# Nanobody mutations at the surface of an anti-sigma factor antagonist

Target, an anti-sigma factor antagonist: MSFNTEERYNCVIIEFKGNVMGGPDAIELNTTLHELIDSGKKNVVVDLARVKFMNSSGLGMLIGGLTTMRNAGGDLRIANAADKIESLLIITKLITVFEHFRSLDEAVASFEKQ

Starting nanobody (VHH): QVQLQESGGGLVQPGGSLRLSCAASGFINDESISYWVRQAPEKGLEWVSTILQGVGLTYYKESVKGRFTVSRDNAKNTLYLQMNSLKPEDAAQYYCATVDFPDDEDYSDYRGQGTQVTVSS

Predicted complex (target, then binder):
């Protein structure tokens, strides 16, 4: 998979594209998140709208990112998960670990109320 | 095309142990997600434990943490649930389930027929 970043005044959006399956992509995401933290950016929204498929290594990648951001005093929130992805989160019980939103706008707005 | 077969249930006294097995009869991707659920009479399905195969992460219902261990033997294509310090409230029909990823576009969800665990003094 690939991902793009886009800054907002209150958070950084990371848009995932393609299949989320971990591996080298997990290393790249981890590097990106640490660079964001070093620049003072601790709030991230992961946009899953263009993610069709995710396996267990992909879920592990998201957990790693969440842990990284929370340890830095921020958060990682998810938006736009398709029904298949949401079902995986329910089965794994990760639906209760992430703050998740139906839309990107709602996820971004969730950081404005702080 | 994948069938799951649970075994290892039975009658045990409180404080006893059982090891449940769940053998798969077909190919399951090593990136699968497997889980155990249980159902006591006249109750709904209750989640017990999950393993994310690809990274080896395990999660447990709070009431079984420290007593139950989920694991997988990839060579035998078999999922295990080691249950220690069993309590009467653990008595249920136990089902294994697997979300498999046969290709990069879809997943399949399979569940076995269950094995009965009975805990009585």
């Amino acid at each position: 998979m690939s991902f793009n970043t886009e800054e907002r005044y209150n958070c950084v959006i990371i848009e995932f594209k393609g299949n989320v399956m971990g591996g080298p992509d997990a290393i790249e995401l981890n590097t990106t998140l640490h660079e964001l933290i070093d620049s003072g950016k601790k709030n991230v929204v992961v946009d899953l709208a263009r993610v069709k498929f995710m396996n267990s290594s992909g879920l592990g990648m998201l957990i790693g990112g969440l842990t990284t951001m929370r340890n830095a005093g921020g958060d990682l929130r998810i938006a736009n998960a398709a029904d298949k992805i949401e079902s995986l989160l329910i089965i794994t019980k990760l639906i209760t670990v992430f703050e998740h939103f139906r839309s990107l706008d709602e996820a971004v707005a969730s950081f404005e109320k702080q | 095309q994948v069938q799951l077969q649970e075994s290892g249930g039975g009658l045990v006294q409180p404080g006893g142990s059982l090891r449940l097995s769940c053998a798969a009869s077909g190919f399951i991707n090593d990136e699968s997600i497997s889980y155990w659920v249980r159902q006591a009479p006249e109750k709904g399905l209750e989640w017990v434990s999950t393993i994310l195969q690809g990274v080896g992460l395990t999660y447990y219902k709070e009431s079984v943490k420290g007593r139950f261990t989920v694991s997988r033997d990839n060579a035998k294509n078999t999922l295990y649930l080691q249950m220690n310090s069993l309590k009467p409230e653990d008595a249920a029909q136990y089902y294994c389930a697997t979300v498999d990823f046969p290709d990069d576009e879809d997943y399949s969800d399979y569940r076995g027929q269950g094995t009965q665990v009975t805990v009585s003094s």

The site on the target includes hydrophobic helical residues (Leu59, Ile63, Leu88, Ile91, Leu94 and Val97), along with polar Ser56, Ser57, Lys84 and Thr92. Loops contribute Met21, Phe53, Asn55 and Lys93. Numbering is sequential along each chain and follows no antibody scheme. All structures and binding outcomes here are computed, not measured.

## 1. Ile33→Ser

Ile33, in the binder's CDR1, rests against the target's Ser56 and Thr92. Serine is predicted to be deleterious, so the starting design stays. The model finds no reliable placement for this variant, possibly because a small polar side chain cannot fill the space that isoleucine occupies.

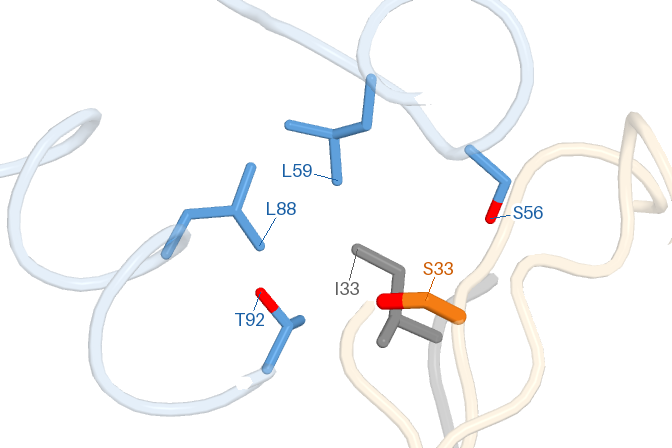
Ile33→Ser, with the old side chain in gray, the new one in orange, and target Ser56, Leu59, Leu88 and Thr92 in blue. Only one of the repeated predictions is pictured each time, with dashes for its possible hydrogen bonds; only those that persist from model to model count as bonds in the text.

## 2. Leu57→Phe

In CDR2, Leu57 only grazes target Ile63. The variant outperforms the start in silico and becomes the best design so far.

Phenylalanine settles against Ile63, and binder Tyr59 reaches target Val97. Binder Glu31, Gly54 and Val55 lose contacts with target Asn55, Ser56 and Ser57, respectively. Better coverage of the hydrophobic surface probably outweighs those losses.

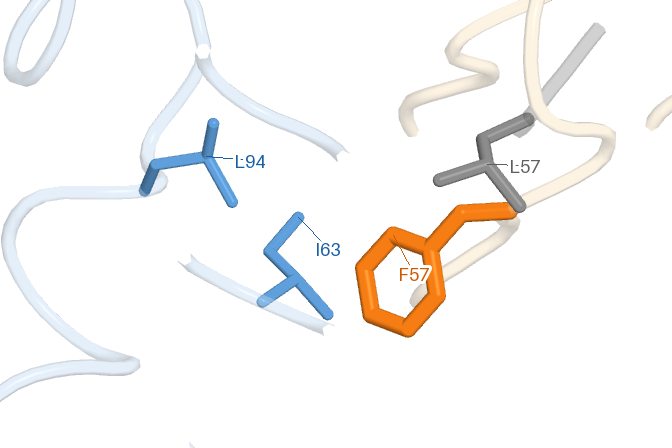
Leu57→Phe beside target Ile63 and Leu94.

## 3. Asp104→Glu

Asp104 of CDR3 touches target Met21 and hydrogen-bonds through its backbone to target Asn19. The mutation is predicted to be neutral and is not kept. Glutamate lies against target Met21 and Phe53 without that bond, while binder Glu31 gains contacts with target Asn55 and Ser56. These changes may simply cancel.

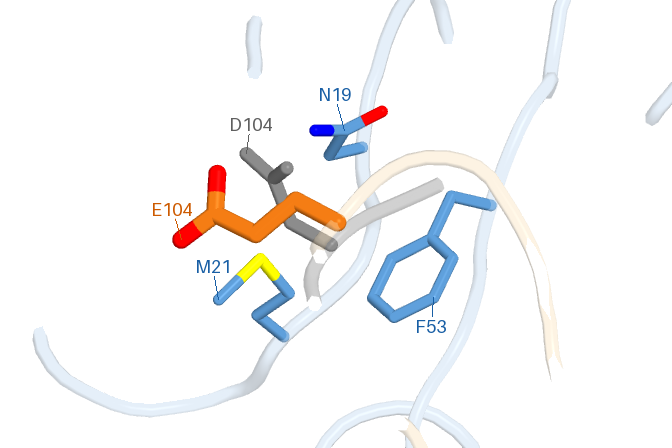
Asp104→Glu with target Asn19, Met21 and Phe53.

## 4. Leu52→Asp

Leu52 in CDR2 nestles against the target's Leu59 and Leu94. With aspartate, the nanobody is far less likely to bind, by the model, and leucine stays. No dependable complex emerges, plausibly because burying a charge among leucines strips away its water without offering a partner.

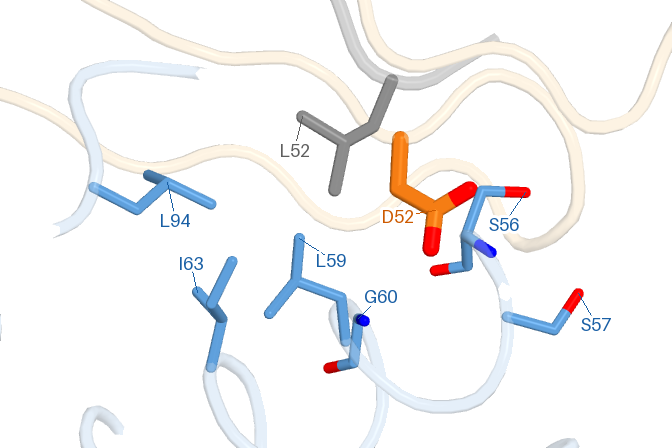
Leu52→Asp among target residues including Leu59, Ile63 and Leu94.

## 5. Gly54→Tyr

Gly54 of CDR2 makes only glancing contact with target Ser56. Tyrosine performs about equally in silico, so glycine is retained. The ring meets target Ser57, but binder Glu31 loses its hydrogen bond to that serine's backbone, which may offset the gain.

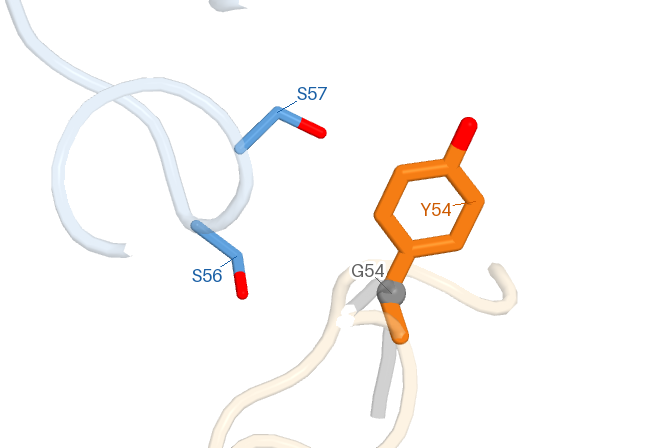
Gly54→Tyr near target Ser56 and Ser57.

## 6. Leu52→Asn

This variant puts an uncharged amide in place of Leu52, the CDR2 neighbor of target Leu59 and Leu94. It underperforms by a wide margin in silico and is dropped. As with aspartate, the model cannot place it with confidence. Charge alone therefore seems an insufficient explanation, and the position probably needs leucine's nonpolar bulk.

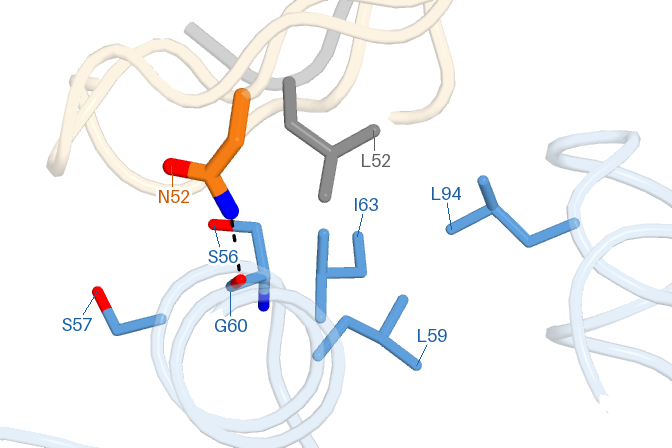
Leu52→Asn with target Ser56, Ser57, Leu59, Gly60, Ile63 and Leu94.

## 7. Glu105→Gly

The backbone of Glu105, in CDR3, hydrogen-bonds to target Lys84. The model rates the glycine variant less likely to bind, and glutamate remains.

Glycine merely skims target Phe53 and Lys84. Binder Asp104 leaves target Met21, although binder Gly54 gains a backbone bond to target Ser56. Since the bond lost at position 105 comes from the backbone, added loop flexibility is a plausible cause.

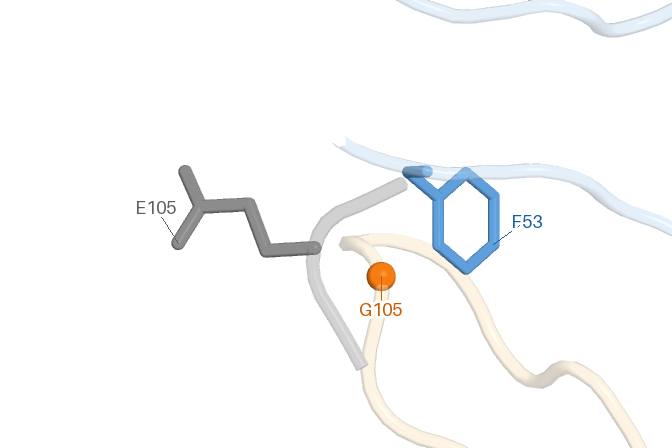
Glu105→Gly beside target Phe53.

## 8. Val55→Ser

Val55 in CDR2 sits over target Gly60. The predicted effect of serine is neutral, and valine stays. Serine lightly brushes target Ser56, Ser57 and Gly60. Binder Gly54 gains a backbone bond to Ser56, while binder Asp104 loses target Met21. The valine contact appears to contribute little.

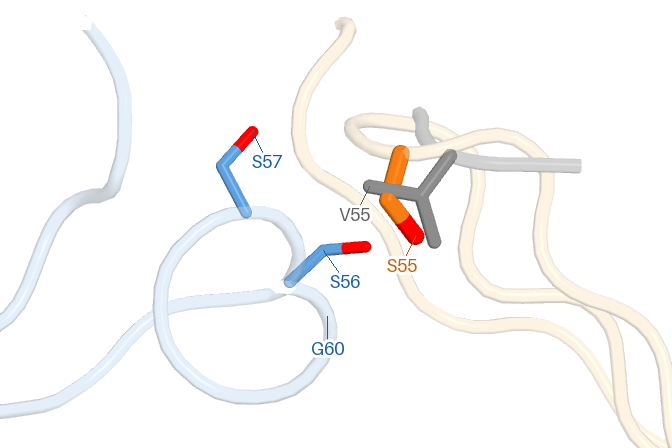
Val55→Ser near target Ser56, Ser57 and Gly60.

## 9. Asp100→Glu

Asp100 of CDR3 has no persistent contact with the target. Lengthening it to glutamate is predicted to be beneficial, and the mutation joins Phe57 in the best design so far. Glutamate has no lasting target partner either, so the contacts do not explain the gain.

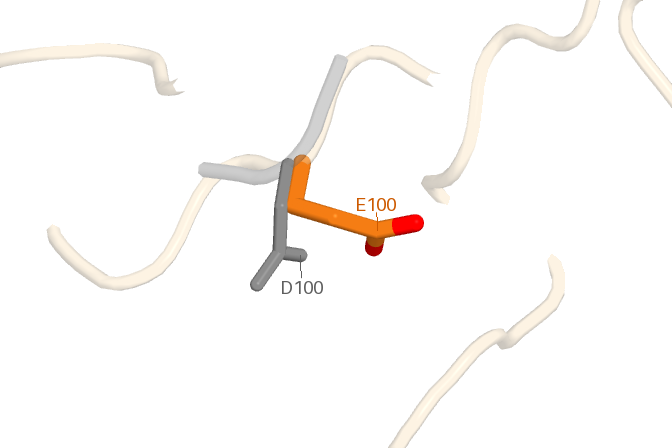
Asp100→Glu, with no target residue close enough to draw.

## 10. Asp30→Ser

In CDR1, Asp30 is in marginal contact with target Ser56. The serine variant underperforms in silico and is set aside.

Serine makes no stable target contact. Binder Tyr59 trades its hydrogen bond to target Thr96 for bonds to the backbone of target Thr92, Lys93 and Leu94, and binder Phe101 leaves Ser56. These scattered shifts offer no clear cause.

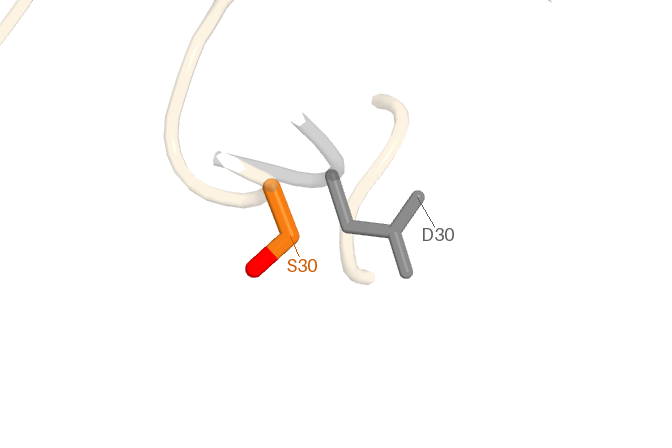
Asp30→Ser, with no target residue within drawing distance.

## 11. Tyr59→Met

Tyr59 of CDR2 lies against target Lys93 and Val97 and hydrogen-bonds to target Thr96. By the model, methionine makes binding more likely, and it is carried forward with Phe57 and Glu100.

Methionine keeps Lys93 and Val97, adds target Leu94 and gives up the hydrogen bond. A flexible nonpolar chain may fit this patch better than a rigid ring.

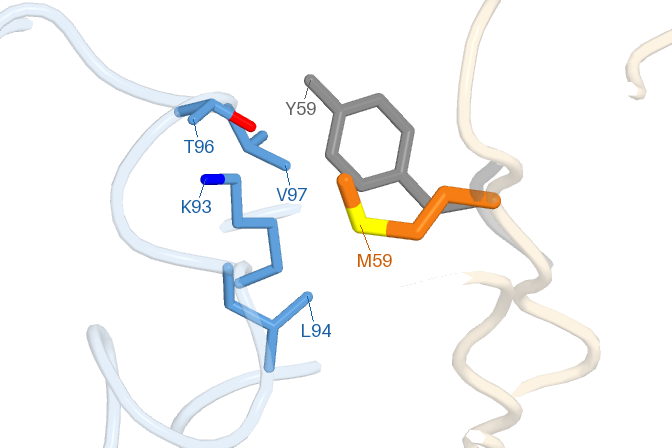
Tyr59→Met with target Lys93, Leu94, Thr96 and Val97.

## 12. Tyr107→Leu

Tyr107 in CDR3 spans target Lys84, Leu88 and Ile91 and hydrogen-bonds to the Leu88 backbone. Leucine is predicted to be deleterious and is not adopted.

It holds only the nonpolar contact with Leu88. Binder Glu31 and Ile33 gain contacts, but binder Leu52 and Asp109 lose target Leu94 and Ile91, respectively. Hydrophobicity alone seems unable to replace tyrosine's reach and hydrogen bond.

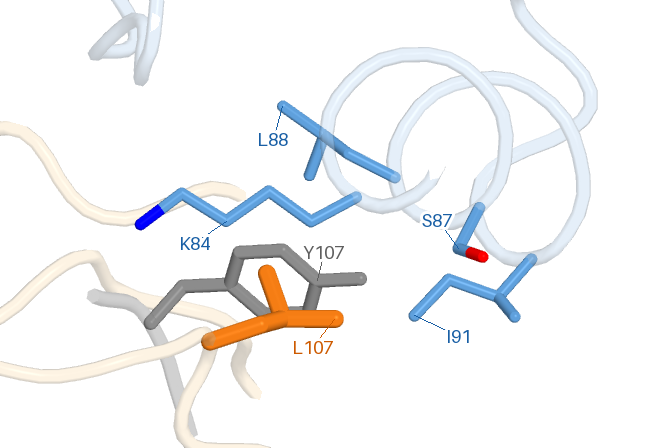
Tyr107→Leu beside target Lys84, Ser87, Leu88 and Ile91.

## 13. Phe57→Leu

Phe57 of CDR2 now covers target Ile63, Leu94 and Val97, and this mutation restores the starting residue. The reversion strongly underperforms in silico, so phenylalanine stays.

Leucine scarcely reaches Ile63, and binder Tyr35 replaces binder Val99 against target Ile91. Together with variant 2, this suggests that the larger ring is valuable for bridging the hydrophobic patch.

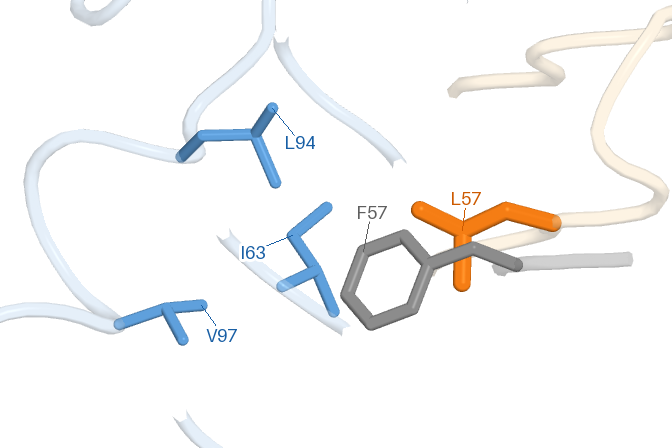
Phe57→Leu with target Ile63, Leu94 and Val97.

## 14. Val99→Ile

Val99 in CDR3 leans on target Leu88 and Ile91. The model finds the isoleucine variant about as likely to bind, and valine is kept. Isoleucine touches only Leu88, while Ile91 gains binder Tyr35 and loses binder Asp109. The extra carbon apparently rearranges the packing without improving it.

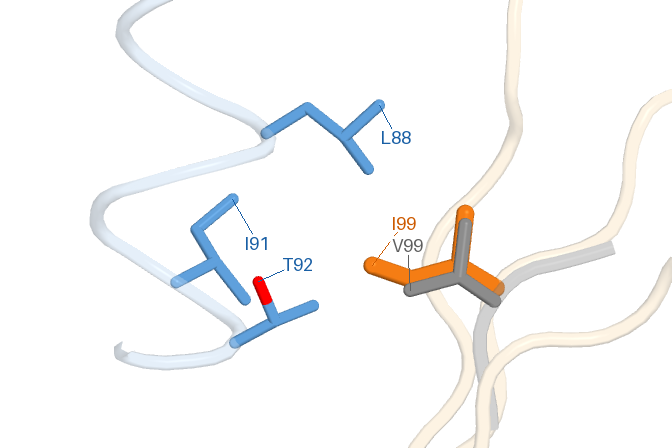
Val99→Ile near target Leu88, Ile91 and Thr92.

## 15. Tyr107→Glu

Here an acid replaces CDR3's Tyr107, which lies along target Lys84, Leu88 and Ile91. Binding becomes less likely, by the model, and tyrosine remains.

Glutamate touches only Lys84. Binder Val99 loses Ile91, while binder Tyr35 gains target Thr92. An opposite charge near the lysine does not seem to compensate for the lost coverage and hydrogen bond, which leucine also fails to preserve.

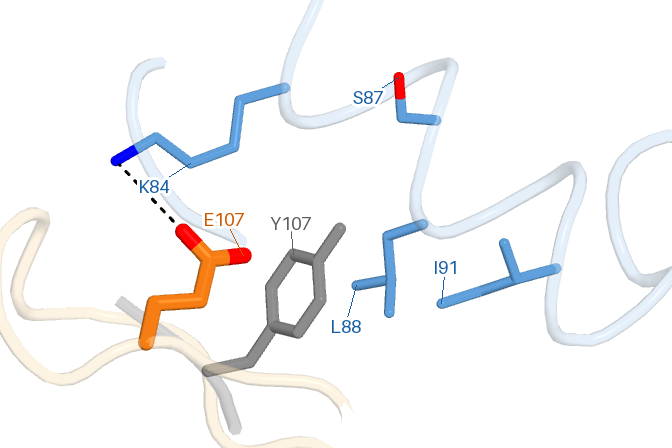
Tyr107→Glu with target Lys84, Ser87, Leu88 and Ile91.

## 16. Tyr35→Phe

Tyr35 of CDR1 has just a faint contact with target Ile91. Removing its hydroxyl is predicted to be strongly deleterious, so tyrosine is retained. Phenylalanine rests against target Thr92, which does not explain so large a drop. The hydroxyl might support the binder's own structure.

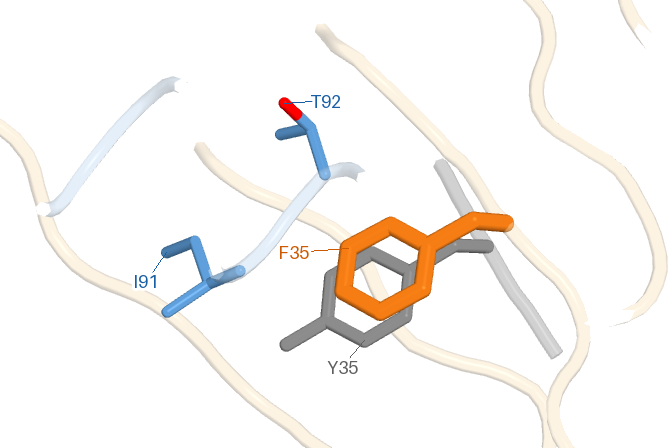
Tyr35→Phe beside target Ile91 and Thr92.

## The final design

The best design overall is variant 11, carrying Leu57→Phe/Tyr59→Met/Asp100→Glu. It far outperforms the start in silico, and its interface is predicted with confidence.

Final sequence: QVQLQESGGGLVQPGGSLRLSCAASGFINDESISYWVRQAPEKGLEWVSTILQGVGFTMYKESVKGRFTVSRDNAKNTLYLQMNSLKPEDAAQYYCATVEFPDDEDYSDYRGQGTQVTVSS

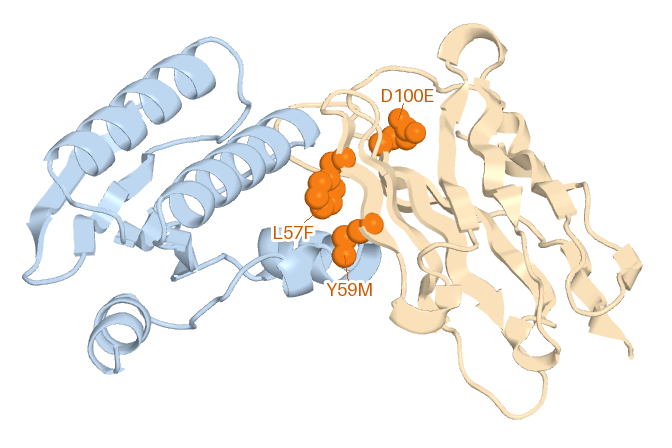
The final complex, with the target in pale blue, the binder in pale orange and the side chains that differ from the start as orange spheres.

## What this target wants from a binder

The predictions favor nonpolar CDR2 side chains over the target's Ile63, Leu94 and Val97: leucine at binder position 52, an aromatic ring at 57 and flexible methionine at 59. In CDR3, they favor Tyr107, which both covers and hydrogen-bonds to the target helix around Leu88. Binder Val99 and Phe101 also meet that leucine, though Phe101 is untested. In CDR1, Ile33 is preferred over serine against target Ser56 and Thr92.

The model also prefers binder Asp30, Tyr35 and Glu100 despite their sparse or absent target contacts, so a residue that touches little is not necessarily free to change. The substitutions tried at binder positions 54, 55, 99 and 104 make little predicted difference.

Above all, the predictions argue against polar or charged residues at binder position 52, a return to leucine at 57 and loss of the Tyr35 hydroxyl. They also disfavor glycine at 105 and shorter side chains at 107.